Q: The target is an S-protein homolog from Amygdaloideae, with this sequence: MLLLLVVHMTTLVESSNPPKKITVRITNTLEDNLDLTVHCKSKDDDLGEHLLHPGETYEFRFGRNFFQSSTLFFCGFRWPGDPKLHYFDIYSQKRDECSKCFWTVKKVGPCLYGQCFLWHDS

The starting minibinder is: NLEKEFDRLFKKYYKLLSDSDQEEFKHIYYKYESRRYQRKQAGDDDEDDEDKALLAKMRAIAAKAKQ

Folding the sequences together gives this model.
């Protein structure tokens, strides 16, 4: 039965698909070739400060834990000439469905897959 | 200083809160951290009454999680 073979092949592909690991990448795409300092945390982890020269990236990975319904990583962002420390929830289980969450950072806010967001307190 | 207490409350209570209380917890935490950063840039690391009020607010929200 051709339909049964198609269903079995689809099921096998789907059972191997969803990765358990999430990768967050932050790329410095600030205007004016400014250095970006990023400091990311979760409730349990402090990932430290990272200085990104223009075009440089910082990335981290974590496992999806189905016992955790509210995974959150948040980051402070700062650059020369701006007195503010800008906060953004770089990964929120409530908002994000990506497994490769590749952000580009502008002065107005971070962007993911062509969609840009405002800083938390802007 | 107050930073350790803000971090302790966030670590202990964040996941126990409702969605709206989690948003308020984050708002308070980010506001405190931004104020602390501004003070360090100005060469002054003294916390003030607003920082203490932020901590009291975070404690009140944390008390909800115990119920």
């Amino acid at each position: 039965m051709l339909l049964l073979l198609v269903v079995h092949m689809t099921t096998l592909v789907e059972s191997s698909n969803p990765p358990k690991k999430i990768t967050v990448r932050i790329t410095n795409t600030l205007e004016d070739n400014l250095d970006l300092t990023v400091h990311c945390k979760s409730k349990d982890d402090d990932l430290g400060e990272h200085l990104l020269h223009p075009g440089e990236t910082y990335e981290f990975r974590f496992g999806r834990n189905f016992f955790q319904s509210s995974t959150l990583f948040f980051c402070g962002f700062r650059w020369p000439g701006d007195p503010k420390l800008h906060y953004f929830d770089i990964y929120s289980q409530k908002r994000d469905e990506c497994s490769k969450c590749f952000w580009t950072v502008k002065k107005v806010g971070p962007c993911l897959y062509g969609q840009c967001f405002l800083w938390h307190d802007s | 200083n107050l930073e350790k207490e803000f971090d302790r409350l966030f670590k202990k209570y964040y996941k126990l809160l409702s969605d709206s209380d989690q948003e308020e917890f984050k708002h308070i935490y980010y506001k405190y951290e931004s104020r602390r950063y501004q003070r360090k840039q100005a060469g002054d690391d003294d916390e003030d009454d607003e920082d203490k009020a932020l901590l009291a607010k975070m404690r009140a929200i944390a008390a909800k999680a115990k119920q």

A: All structures and binding outcomes here are computed predictions, not assay results.

Q: Does Q22F weaken or strengthen the binder's association with the target?

A: It is predicted to weaken it greatly. Q22, in helix 2, only grazes the target's S70 and K94. A bulky aromatic may not suit that polar spot, but the variant has no reliable pose to show why.

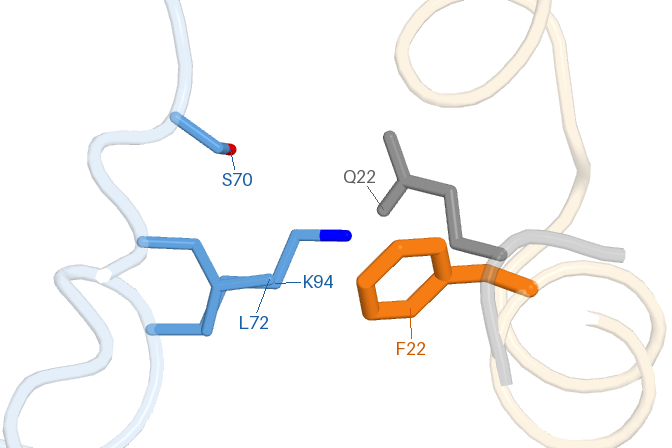
Q22F near the target's S70, L72 and K94, with the old side chain gray, the new one orange and target residues blue. Here and below, any dashes link polar atoms that lie close in one sampled model; the description keeps to bonds found in a majority of the models.

Q: Is K15D+S34Q+Y37F a gain or a loss?

A: A large predicted gain, making this the parent. In helix 1, K15 sits against the target's like-charged K43, whereas D15 forms a salt bridge with it and touches S69. In helix 2, Q34 keeps serine's hydrogen bond to the backbone of target L85 and adds packing there, while F37 rests on target R78 and L85 as tyrosine does. Turning repulsion into attraction plausibly helps, though the edits come together.

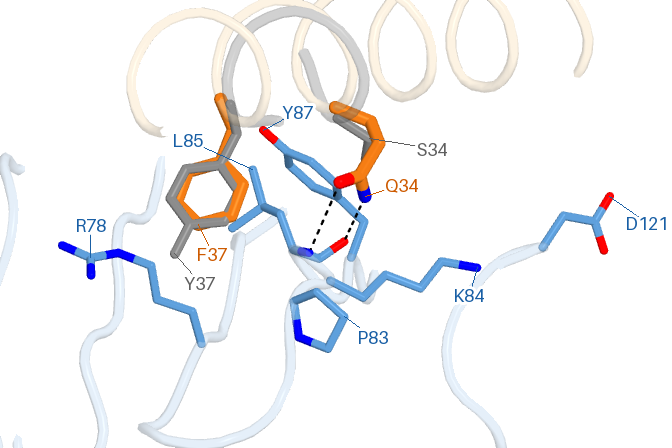
Y37F and S34Q near the target's R78, L85 and Y87.

Q: Is it true that K11E+Q34K binds more poorly than the parent?

A: Yes, far more poorly, by prediction. Position 11, in helix 1, gives up packing on target K43 and puts a negative charge near target D44. K34 trades its hold on target L85 for Y87 packing and a hydrogen bond to the H120 backbone. Either change could be costly.

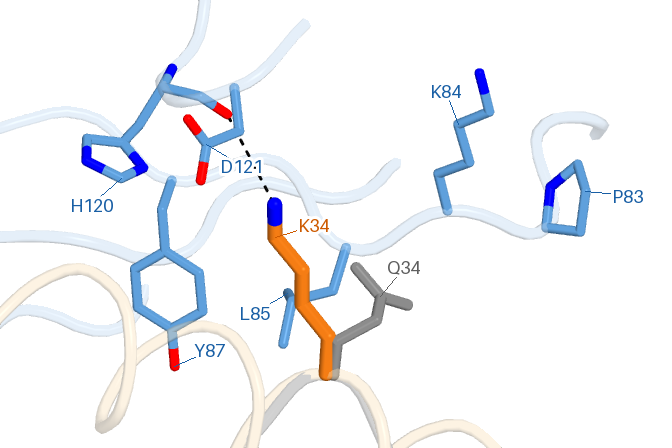
Q34K near the target's L85, Y87 and H120.

Q: Is Y14V positive, negative or null for affinity?

A: Strongly negative, as modelled. Y14, in helix 1, lies against the target's L72. Valine seems too short to reach that hydrophobic side chain, and the binder's K26 loses its L72 contact too.

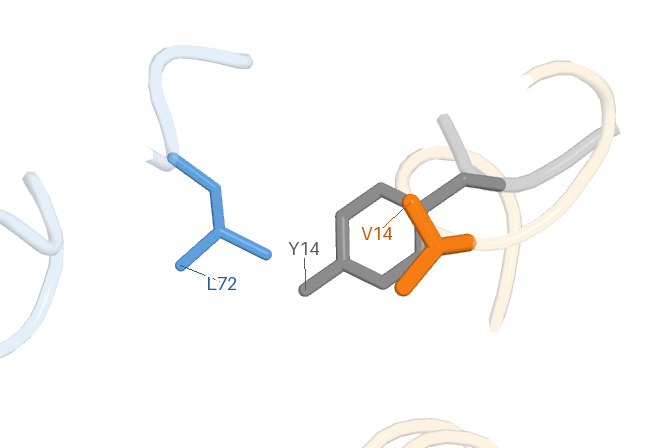
Y14V beside the target's L72.

Q: If I28V+E33G were made, would binding suffer?

A: No, it is expected to improve, and this becomes the parent. Both sit in helix 2, where neither residue at 28 makes lasting target contact. E33 packs on target Y87, which glycine only brushes. The binder's Q34 now reaches Y87, and its D15 hydrogen-bonds to target S69. Removing the glutamate may let the helix settle better.

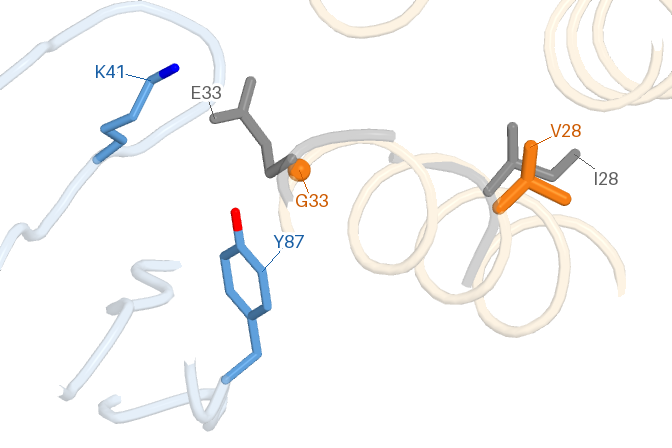
E33G and I28V with the target's K41 and Y87.

Q: Is D7M+K11T+H27F harmful or helpful?

A: Very harmful, in the prediction. Positions 7 and 11, in helix 1, only skim the target before and after. H27, in helix 2, grazes target H120 and D121, whereas F27 packs on L85 and S122. The pose shifts, breaking salt bridges to target K43 and K94, which may outweigh the new packing.

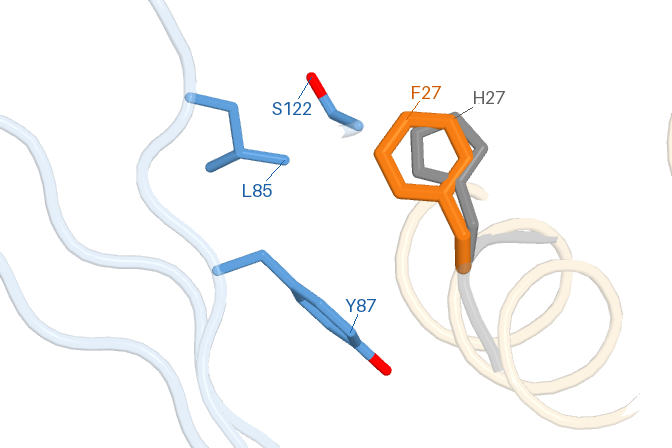
H27F near the target's L85, Y87 and S122, with the old binder laid onto the new pose.

Q: Does Y30Q+G33F weaken or strengthen the association?

A: It weakens it sharply, as computed. Y30, in helix 2, packs against target F74, Y87 and H120 and hydrogen-bonds to D89. Glutamine keeps only the F74 and Y87 contacts, and F33 adds just glancing ones. Losing the tyrosine is a likely cause.

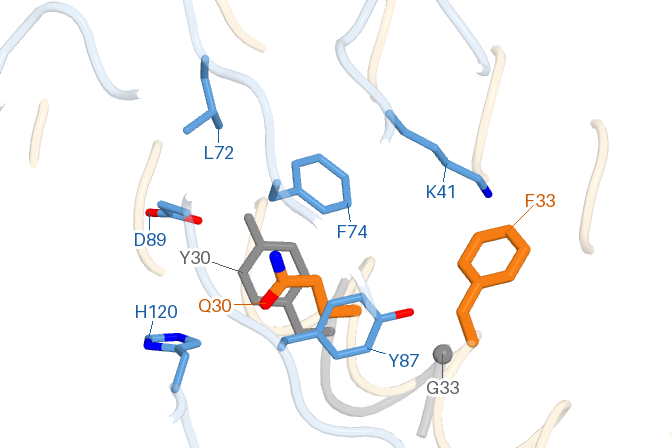
Y30Q and G33F near the target's F74, Y87, D89 and H120.

Q: Is Y29D a gain or a loss?

A: A large predicted loss. Y29, in helix 2, hydrogen-bonds to target K41 and lies on F74. Aspartate hardly reaches either, so its charge apparently cannot replace the ring's length and surface.

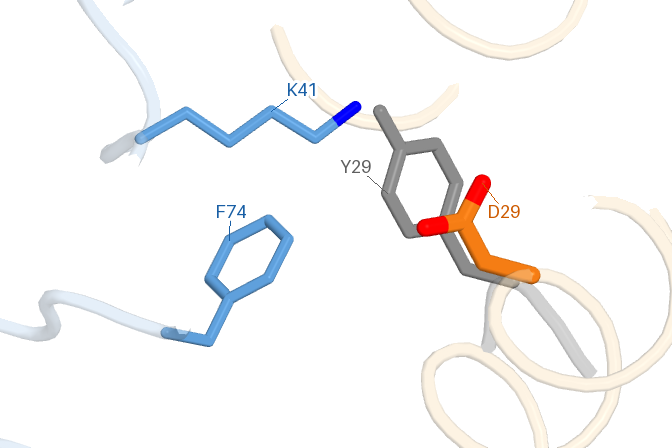
Y29D beside the target's K41 and F74.

Q: Does D7M alone bind more poorly than the parent?

A: No, predicted binding is comparable. D7 only brushes target K41, and methionine only brushes S42 and K43, while the binder's E3 picks up a salt bridge to K41. The parent stays.

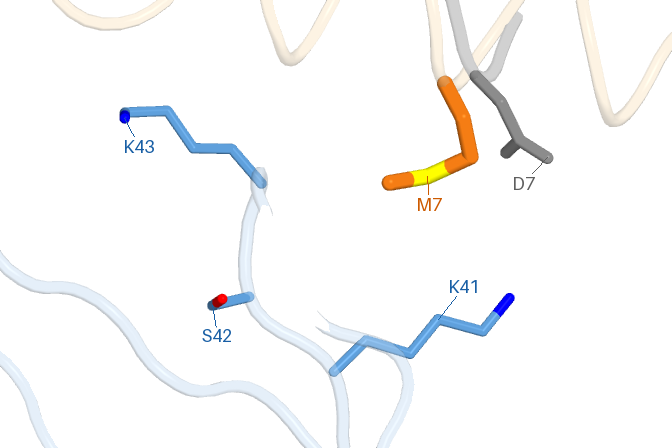
D7M near the target's K41, S42 and K43.

Q: How does D51E rate for affinity?

A: Positive, by prediction, and it becomes the parent. Position 51, in helix 3, has no lasting target contact with either residue. The binder's K11 gains packing on target K43, and its H27 a hydrogen bond to target H120. Glutamate generally suits helices better than aspartate, but any effect here is indirect.

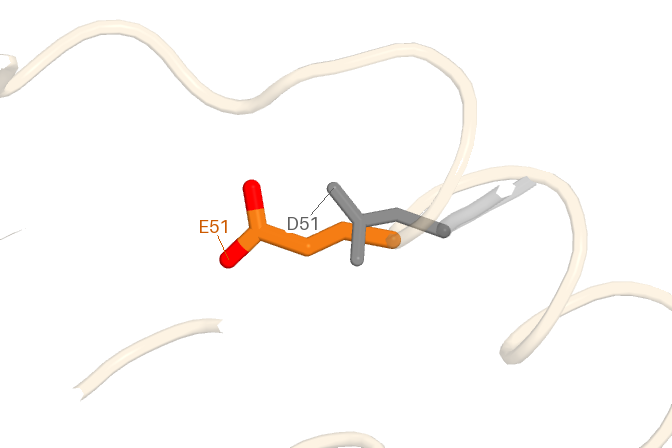
D51E, with no target residue close enough to be drawn.

Q: Would binding suffer with F37Y?

A: No, it is expected to hold steady. Both rings pack on target R78 and L85, so the hydroxyl seems immaterial. F37 stays.

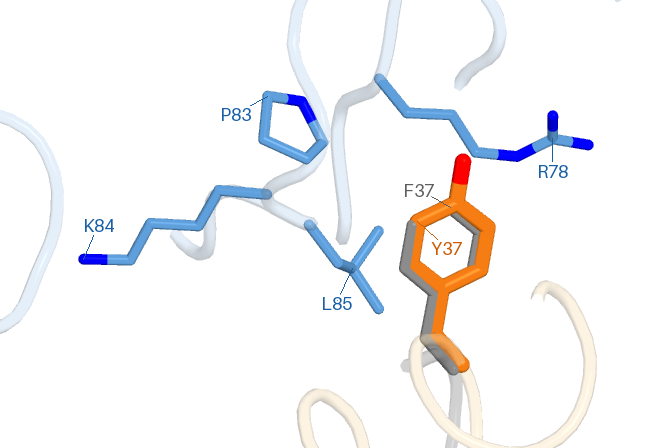
F37Y beside the target's R78 and L85.

Q: Is D7L harmful or helpful?

A: Harmful, as modelled. In this parent, D7 forms a salt bridge with target K41, while leucine makes no lasting contact. The binder's K11, H27 and Q34 also lose packing, so the cost may be spread across the interface.

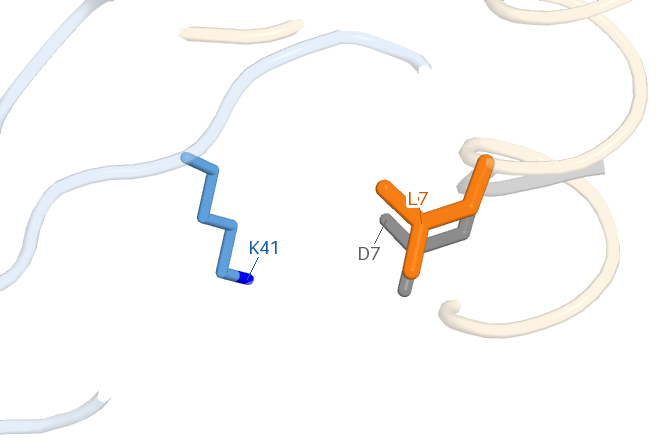
D7L near the target's K41.

Q: Does F10W+K11Y weaken or strengthen the association?

A: It is predicted to weaken it greatly. F10, in helix 1, packs on target K43 and F74, whereas tryptophan touches L72 and F74. Y11 packs on target K43 and D44 but cannot form lysine's salt bridge to D44. The added bulk or the lost charge could be responsible.

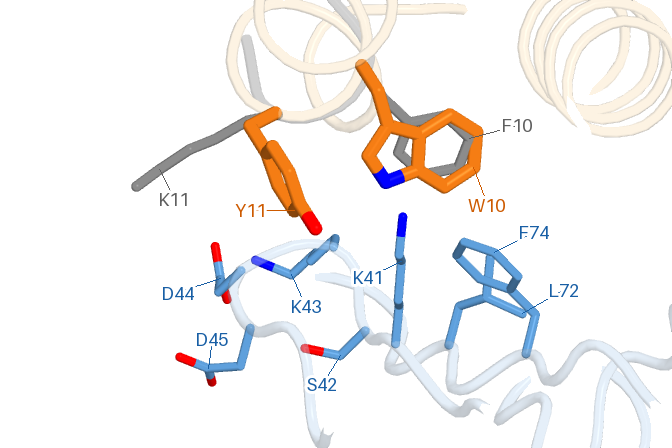
K11Y and F10W near the target's K43, D44, L72 and F74.

Q: Is Y30S+G33W a gain or a loss?

A: A large computed loss. W33 spreads across target H39, K41, F74, C75, G76, L85 and Y87, but S30 retains only Y87 among the tyrosine's partners. Broad new contact apparently does not make up for Y30, or may itself crowd the site.

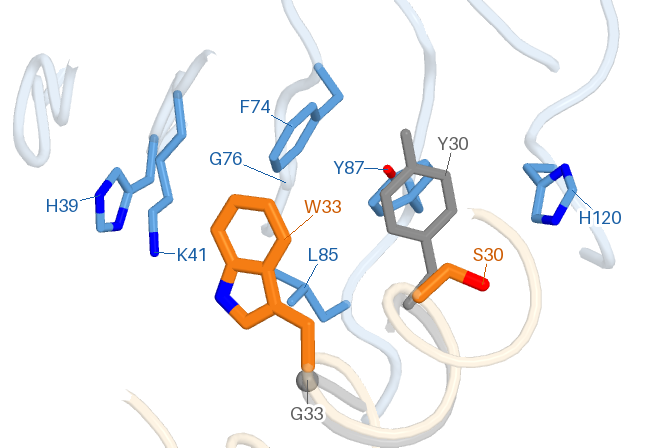
G33W and Y30S near the target's H39, F74, Y87 and H120.

Q: Does F37Y+D48T bind more poorly than the parent?

A: No, the two are predicted to be comparable. Y37 again lies on target R78 and L85, and position 48, in a binder loop, makes no lasting contact either way. Neither edit is kept.

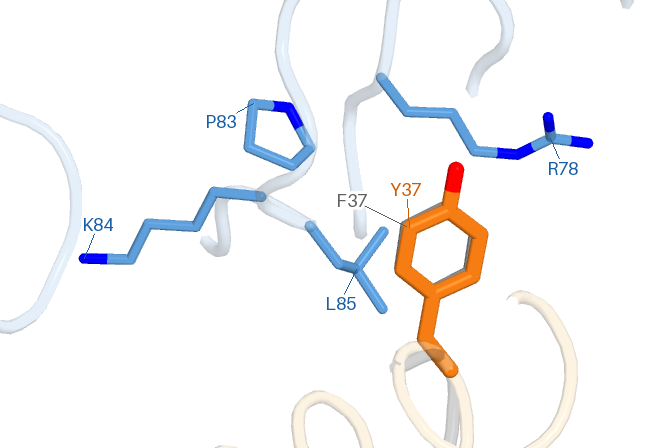
F37Y against the target's R78 and L85.

Q: How does Y30K rate for affinity?

A: Strongly negative, by prediction. Lysine still touches target F74, Y87 and H120, and replaces the hydrogen bond to D89 with a salt bridge, while the binder's K11 and H27 lose contacts. A flexible chain probably fills this aromatic patch less well than a flat ring.

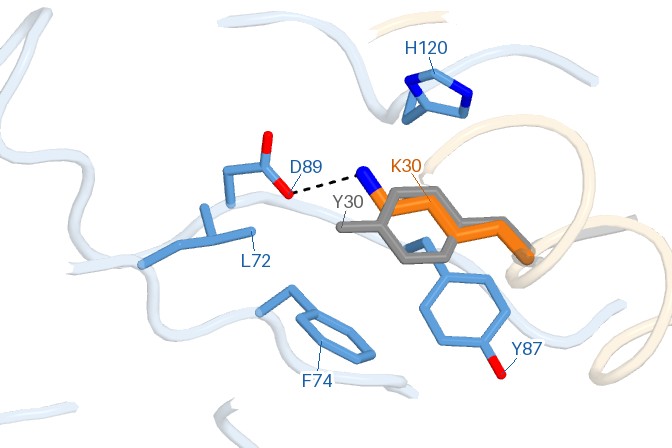
Y30K among the target's F74, Y87, D89 and H120.

Q: Would binding suffer with D19K?

A: No, it is expected to hold steady. D19, in helix 2, forms a salt bridge with target K94, which lysine merely grazes. That pairing seems dispensable, though the parent keeps it.

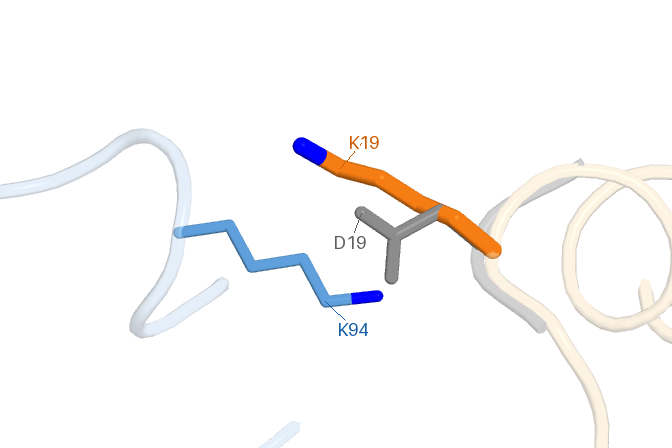
D19K near the target's K94.

Q: Is F10W+D15N harmful or helpful?

A: Harmful, as computed. W10 again trades target K43 for L72. Neutral N15 still packs on K43 but loses the salt bridge to it and the hydrogen bond to target S69. The binder's D7 and K11 lose their salt bridges too. Neither edit can be singled out.

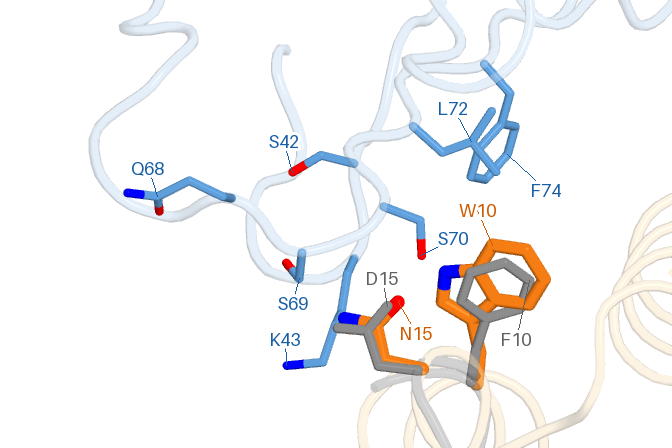
F10W and D15N near the target's K43, S69, L72 and F74.

Q: Does D7N weaken or strengthen the association?

A: Neither, by prediction. Asparagine gives up the salt bridge and only skims target K41, so losing that bridge cannot by itself explain the leucine result. D7 stays.

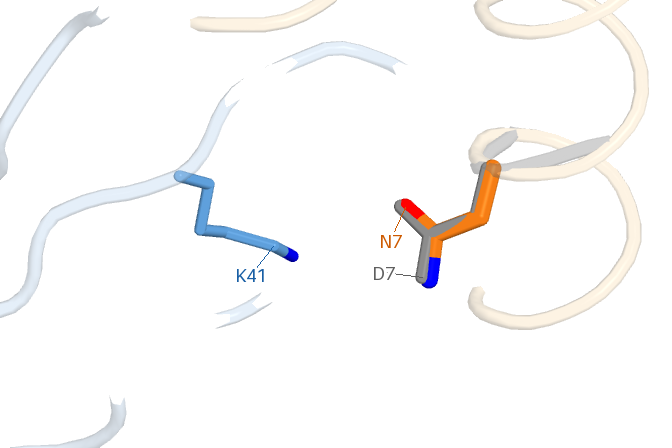
D7N near the target's K41.

Q: Which design is best overall?

A: The one carrying K15D+I28V+E33G+S34Q+Y37F+D51E, predicted to bind far better than the start, with a confidently modelled interface: NLEKEFDRLFKKYYDLLSDSDQEEFKHVYYKYGQRRFQRKQAGDDDEDDEEKALLAKMRAIAAKAKQ

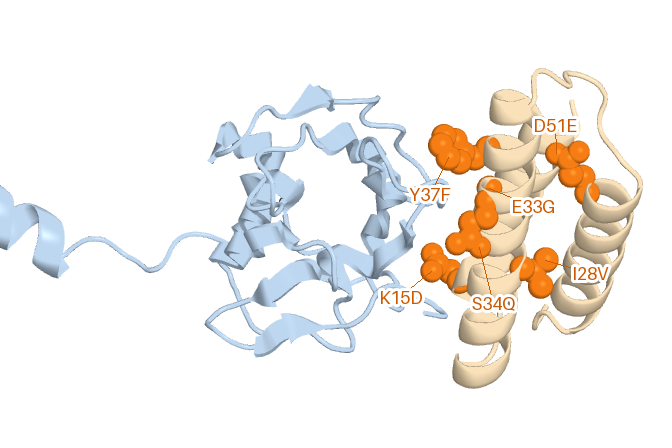
The final complex, with the target pale blue, the binder pale orange and side chains that differ from the start as orange spheres.

Q: What does this target want from a binder?

A: The predictions favor aromatic rings against the target's strands: Y14 on L72, Y29 on F74 and K41, and Y30 on F74 and Y87, with its hydroxyl reaching D89. F10 also covers target F74, and either phenylalanine or tyrosine serves at 37.

Around that core, they favor complementary charges, with the binder's D15 facing target K43 and its K11 facing target D44, along with Q34 bonding to the target's L85 backbone and glycine at 33. Those preferences rest on combined edits and are less certain. Glutamate at 51 is favored despite lying away from the interface, while the salt bridges from binder positions 7 and 19 appear optional.

The predictions argue against replacing the three core tyrosines with smaller or flexible residues, against phenylalanine at 22 or leucine at 7, and more tentatively against tryptophan at 10 or like charges near target K43 and D44.